Side-chain changes in a minibinder against a probable nicotinate-nucleotide adenylyltransferase

The target is a probable nicotinate-nucleotide adenylyltransferase from Pseudomonadota: MRVGLLGGSFNPPHQGHVYISDLAIKKLVLDQVWWIATKQNPLKEAKIYEGYVSRLQKCEKLIWNHSRLKIHHFDEIHTEKLIKKLKAKYKNIEFFWIMGADNLESFHRWKNFKKLISMIHIAIFAREKFLLKIKKFPAWNFIKQGKYSIFFTKNFDISSSKIRKNLHE

The starting design is a 66-residue minibinder: QEKSEEEVIKAFGDYFKERNIEDLDINNKKEYSGLIKFLAEMARKTKDPELKKLYLELALFVKELA

Predicted structure:
């Protein structure tokens, strides 16, 4: 069984998350993609940032009739520890970490990122604006030595930040 | 420099548009051989040294991933 892991704040979840999930299923021949919403909010403005439970409910509404997308709740804030626990619990599942190229820029700042890269296939989905930047990201020199995939996609101009901005204007 | 990067990004987007391509698996040489040829041709045509460098860098990056 082959499972993709899509981490994010999902604040709010949107069709871009569904699009990347579907593309990952097709390109990596995945059985499922698990959405893993973070409990911590990098934005500290409580008024514009919805609670964890509300974000999960919006994810469920968005994907309720999708047979291959699932929401998985984990009480772990560090991705390296999360993946270690998942691999120990589900020994018959091959996991793939799904990320956008925009998250790759800061990936080297993730706790134990080198260990994380060594234990999971990193699948990078790059919109065209990241085409010239991937090789310059600090984590790239470590990712290229392990298991990885890169998919260039057409520019998909929907993000949680844009949706939140529109709600306040 | 920023303007040159925007031009390369636009050319890449136009490559997708002209061929009705939704995505490319950079790790699959058969899916992206046309892209490498396109980038090399763009590098050959331009007289701007910065654009030429960017097109060549990108073509080499795509080729390295195979």
């Amino acid at each position: 069984m082959r499972v993709g892991l899509l981490g994010g704040s999902f604040n709010p979840p949107h069709q871009g998350h569904v699009y990347i999930s579907d593309l990952a299923i097709k390109k990596l021949v995945l059985d499922q993609v698990w959405w893993i919403a973070t409990k911590q909010n990098p934005l500290k403005e409580a008024k514009i940032y919805e609670g964890y439970v509300s974000r999960l409910q919006k994810c469920e509404k968005l994907i309720w009739n999708h047979s291959r997308l699932k929401i998985h709740h984990f009480d772990e804030i560090h991705t390296e520890k999360l993946i270690k626990k998942l691999k120990a619990k589900y020994k018959n599942i091959e996991f793939f970490w799904i990320m956008g190229a925009d998250n790759l820029e800061s990936f080297h700042r993730w706790k134990n990122f080198k260990k994380l890269i060594s234990m999971i296939h990193i699948a990078i989905f790059a919109r065209e604006k990241f085409l010239l930047k991937i090789k310059k990201f600090p984590a790239w020199n470590f990712i290229k030595q392990g298991k990885y995939s890169i998919f260039f996609t057409k520019n998909f101009d929907i993000s949680s930040s844009k949706i939140r901005k529109n709600l306040h204007e | 420099q920023e303007k040159s990067e925007e031009e390369v990004i636009k050319a890449f987007g136009d490559y997708f548009k002209e061929r009705n391509i939704e995505d490319l698996d950079i790790n699959n040489k058969k899916e992206y051989s046309g892209l490498i040829k396109f980038l090399a041709e763009m590098a050959r045509k331009t007289k701007d040294p910065e654009l030429k460098k960017l097109y060549l860098e990108l073509a080499l990056f795509v080729k390295e991933l195979a």

The site combines a target strand, Y148 to T153, with the adjoining K154 and nearby helices bearing L23, K27 and residues from E128 to W140. Binder residues 22 to 26 pair with this strand and K154 through backbone hydrogen bonds, while the binder's first and third helices lie against the surface around target L131 and L132. All structures and effects on binding described here are computed, not measured.

Design 1 makes the changes D23→Y + F61→W and is predicted to bind better than the start. Binder Y23 trades the aspartate's salt bridge with target K27 for packing against it, and binder D25 takes up the bridge. The larger W61 keeps the contacts with target I134, K135 and W140 and also reaches F152. Either ring may help by covering more nonpolar surface. This design becomes the parent, the best so far, on which further changes are made.

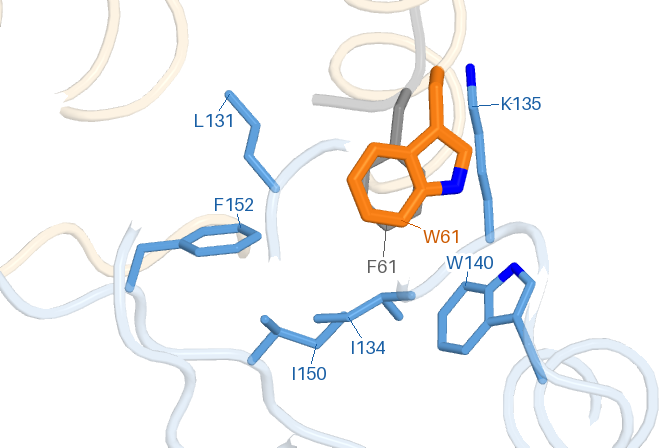
F61→W beside target L131, I134, K135, W140, I150 and F152, with the old side chain gray, the new one orange and target residues blue. Each close-up shows one of several predicted models, with close polar atoms joined by dashes; the text follows the consensus of the predictions, so the two can differ.

Design 2, I9→V + F12→S, is predicted to bind worse and is dropped. In the parent, binder I9 rests on target K129 and L132, and binder F12 on target E128, L131 and F152. The variant cannot be placed reliably on the target, so a loss of hydrophobic packing from the smaller side chains is only an inference.

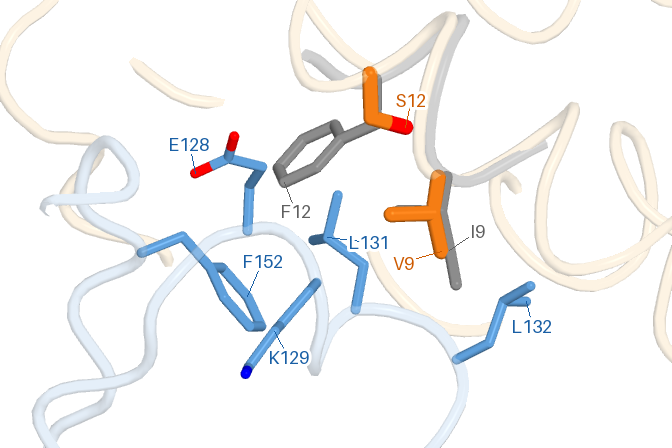
I9→V + F12→S with target E128, K129, L131, L132 and F152.

In design 3, E5→I is predicted to be harmful, and the parent stands. Binder E5 lies against target L132 and forms a salt bridge with K136. Isoleucine cannot supply that charge pair, which may explain the result, although the modelled complex is too uncertain to show its contacts.

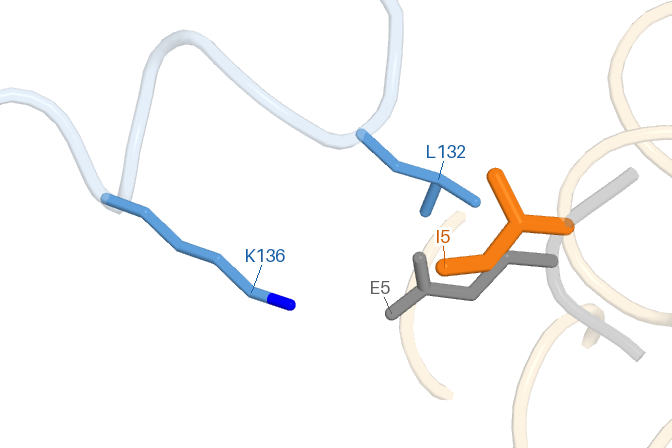
E5→I with target L132 and K136.

Design 4 carries I26→M and is predicted to bind far better, becoming the parent. Like isoleucine, binder M26 contacts target I150 and F152 and shares a backbone hydrogen bond with I150. Its neighbour N27 gains a hydrogen bond to the backbone of target Y148. The flexible, unbranched methionine may let this loop settle along the strand, though the contacts alone hardly explain so large a gain.

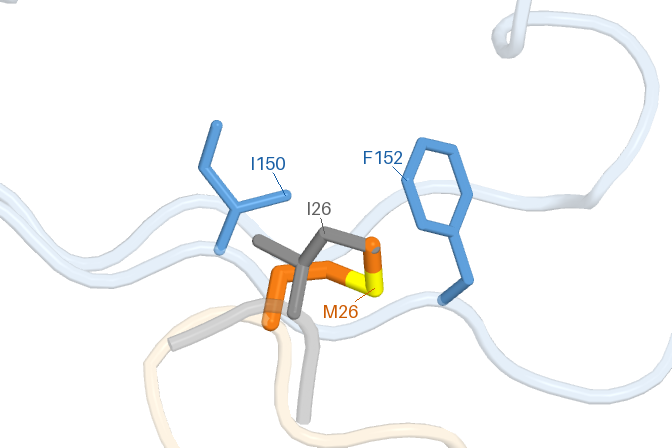
I26→M with target I150 and F152.

The change in design 5, E31→L, is predicted to be harmful and is not kept. Binder E31 only grazes target K27, and leucine finds no lasting contact. Binder D25 loses its packing and salt bridge with K27, and binder N27 its bond to target Y148. New hydrogen bonds, from binder Y23 and E57 to target K27 and K135 respectively, apparently do not compensate. An acid near K27 may matter even without close contact.

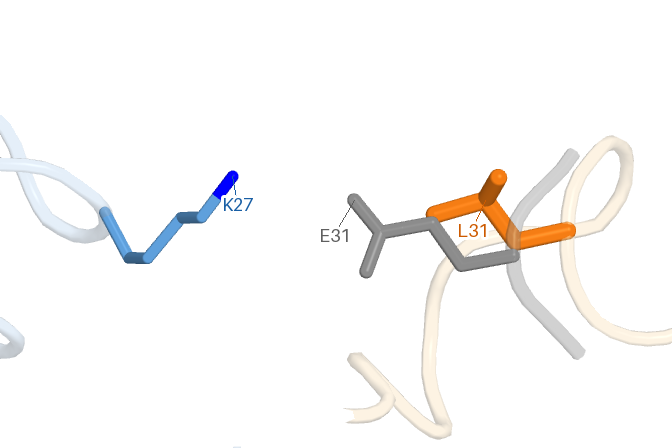
E31→L with target K27.

With G13→Y + L65→Y, design 6 is predicted to bind far worse and is discarded. Binder Y13 now rests against target E128, and binder Y65 meets the same target W140, Y148 and I150 as leucine does. The bond from binder N27 to target Y148 disappears. Crowding by either ring is plausible, but the contacts do not settle the cause.

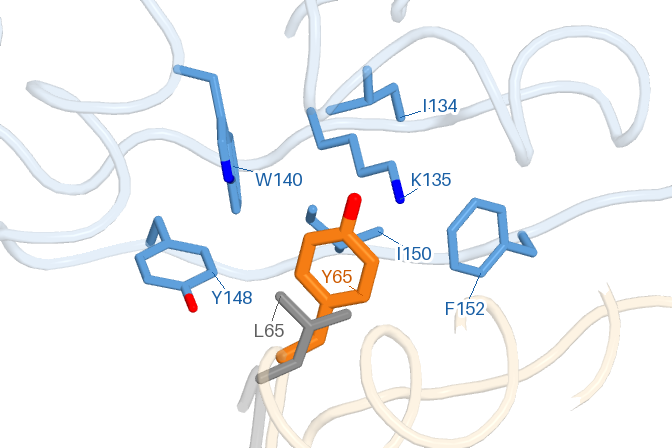
L65→Y with target I134, K135, W140, Y148, I150 and F152.

Design 7 combines F12→V + N27→G, a pair predicted to be harmful. Binder V12 still touches target L131 but falls short of E128 and F152. Glycine gives up the asparagine's packing with target S149 and its hydrogen bonds to the backbone of Y148 and I150. Either loss could be responsible, and neither change is retained.

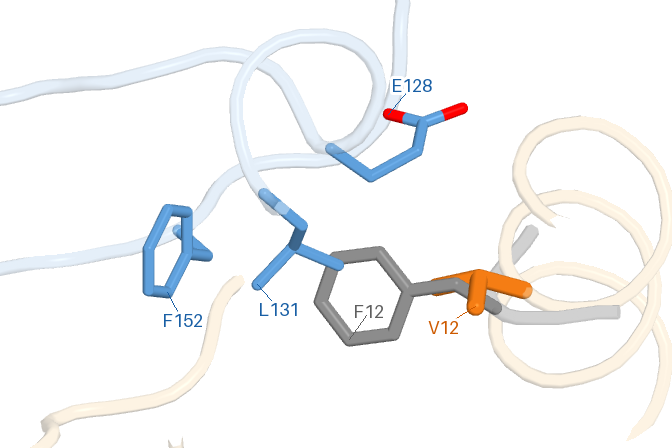
F12→V with target E128, L131 and F152.

Design 8, F12→V + E31→M, is predicted to bind far worse, leaving the parent in place. Binder V12 again reaches only target L131, and binder M31 has no stable partner. Target F152 loses binder F16 while gaining binder L24 and L65, and binder W61 adds a hydrogen bond to the L131 backbone. Binder N27 releases target Y148 and S149. The pattern suggests that the interface shifts without recovering what the original side chains provide.

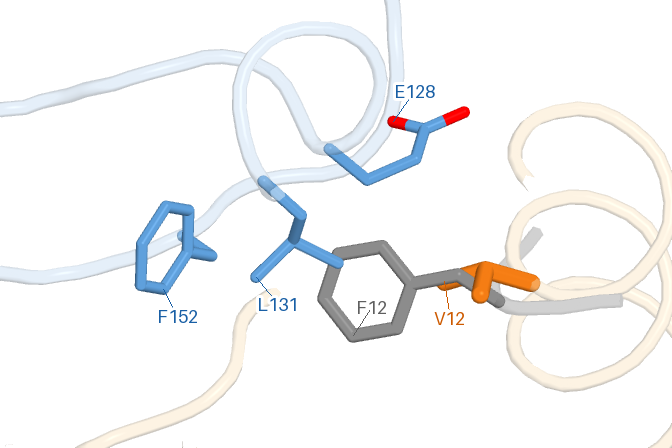
F12→V beside target E128, L131 and F152.

In design 9, F16→M + A66→Q is predicted to be helpful, and both changes pass to the new parent. Binder M16 lies against target K154, whereas phenylalanine contacts F152 and T153. Neither residue at binder position 66 holds a consistent contact in this comparison. Methionine may fit the end of the strand more easily, but its contribution is not isolated.

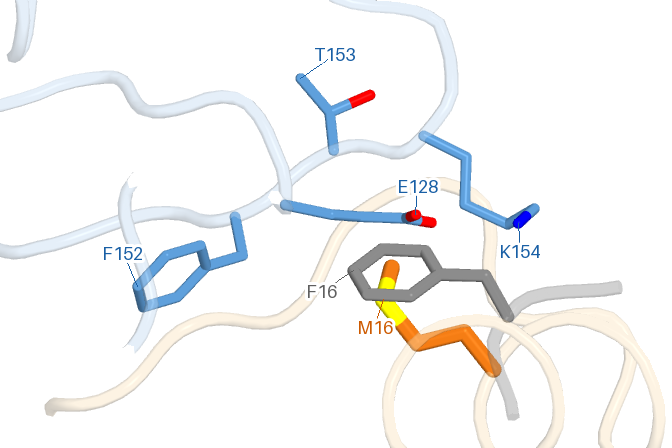
F16→M with target E128, F152, T153 and K154.

Design 10 introduces D25→E + E31→K and is predicted to bind far worse. In this parent, binder E31 forms the salt bridge with target K27. Lysine removes it and may repel K27 as well. Binder E25 stays on target F151 and bridges to K27 instead, and binder E57 pairs with target K135, while binder F12 loses target E128. The new charge pairs appear insufficient, and the design is dropped.

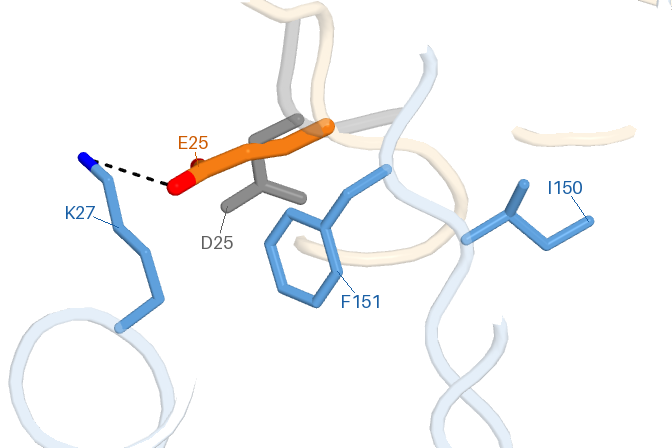
D25→E with target K27, I150 and F151.

Design 11, I21→L + E22→G, is predicted to bind better and becomes the parent. Binder position 21 only brushes target K154 with either side chain. Binder G22 replaces the glutamate's marginal contacts with a backbone hydrogen bond to K154, although binder N27 loses its bond to target Y148. Glycine's conformational freedom may ease the strand pairing, but a contribution from leucine cannot be excluded.

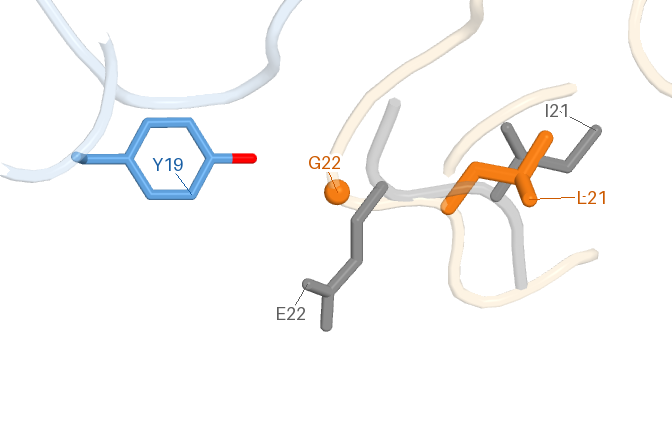
I21→L + E22→G with target Y19.

For design 12, N27→G + E31→L is predicted to be harmful, so the parent stays. The binder loses its packing against target S149, the asparagine's hydrogen bond to the I150 backbone, and the glutamate's salt bridge with target K27. These polar side chains seem to be worth more than the contact gained between binder W61 and target F152.

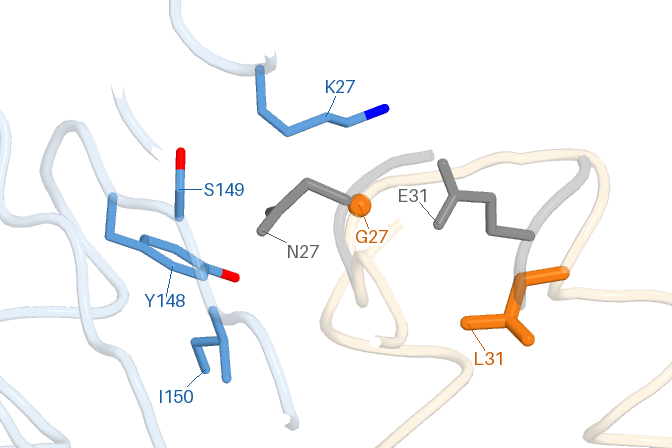
N27→G + E31→L with target K27, Y148, S149 and I150.

The changes in design 13, S4→Q + Y15→F, are predicted to be harmless but bring no advantage and are not kept. Both lie in the binder's first helix, and neither engages the target before or after. Binder W61 picks up target F152 without an evident benefit.

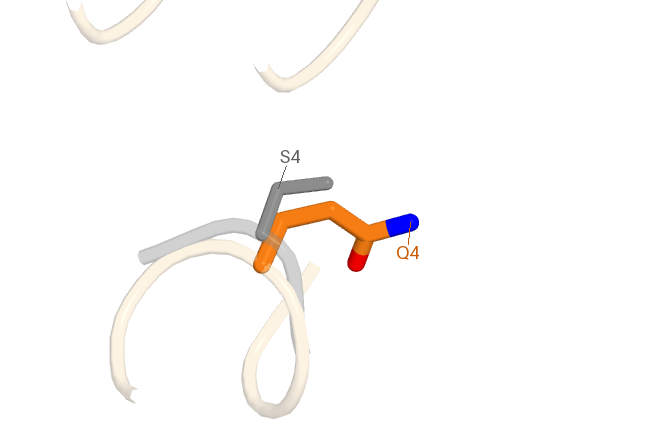
S4→Q, with no target residue close enough to draw.

Design 14, Q1→H + R44→A, is predicted to bind about as well as the parent, which is retained. These positions, at the binder's amino terminus and in its second helix, make no persistent target contact in either design.

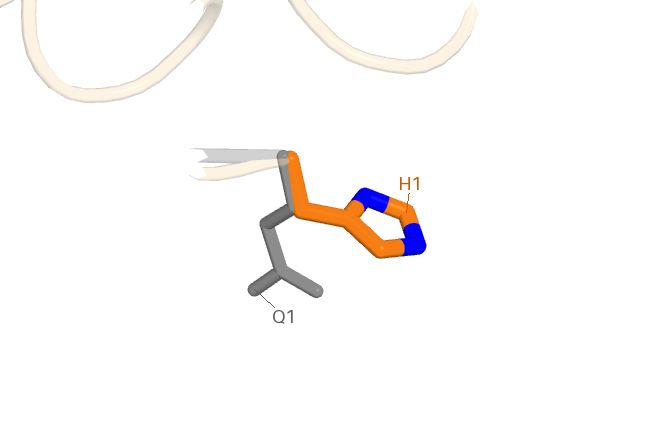
Q1→H, with no target residue within drawing range.

In design 15, K10→R + R19→N is predicted to make little difference and is not adopted. Old and new side chains alike stay out of the interface, although they belong to the binder's first helix, which carries F12.

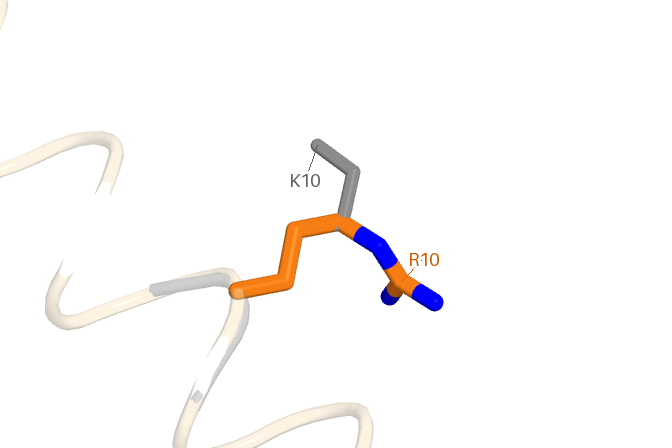
K10→R, with no target residue near enough to show.

Design 16 makes E2→K + L60→Q, which is predicted to be harmless, and the parent is unchanged. The charge reversal in the binder's first helix and the polar substitution in its third are probably tolerated because neither position holds on to the target.

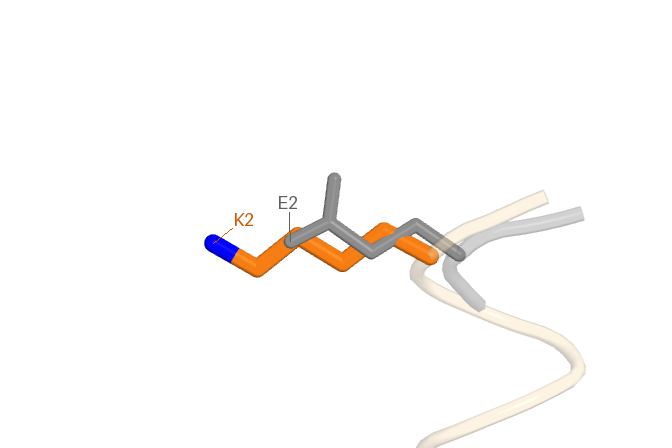
E2→K, with no target residue close enough to appear.

The best design overall is design 11, which is predicted to bind far better than the start and has a confidently modelled interface. It carries F16→M + I21→L + E22→G + D23→Y + I26→M + F61→W + A66→Q: QEKSEEEVIKAFGDYMKERNLGYLDMNNKKEYSGLIKFLAEMARKTKDPELKKLYLELALWVKELQ

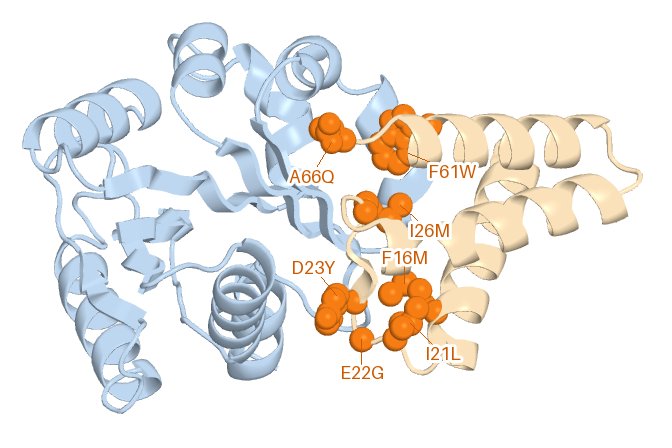
The final complex, with the target pale blue, the binder pale orange and side chains that differ from the start as orange spheres.

Against this target, the predictions favor a binder whose backbone at positions 22, 24 and 26 pairs with target K154, F152 and I150. Methionine at binder position 26 is the best-supported choice, since it gives a large predicted gain alone. Glycine at 22, tyrosine at 23, methionine at 16 and tryptophan at 61 are each favored as part of a pair of changes. Around the strand, the favored side chains are hydrophobic: binder F12 against target L131 and F152, binder I9 and L58 along the helix from target E128 to L132, and binder W61 and L65 beside target W140.

At the edges, the predictions favor acids at binder positions 25 and 31 facing target K27, glutamate at binder position 5 facing target K136, and binder N27 bonding to the target backbone. They disfavor replacing binder E5 or E31, and they disfavor the combinations that shrink F12, remove the N27 side chain or put tyrosine at both 13 and 65. Designs that change only positions outside the interface offer no predicted gain.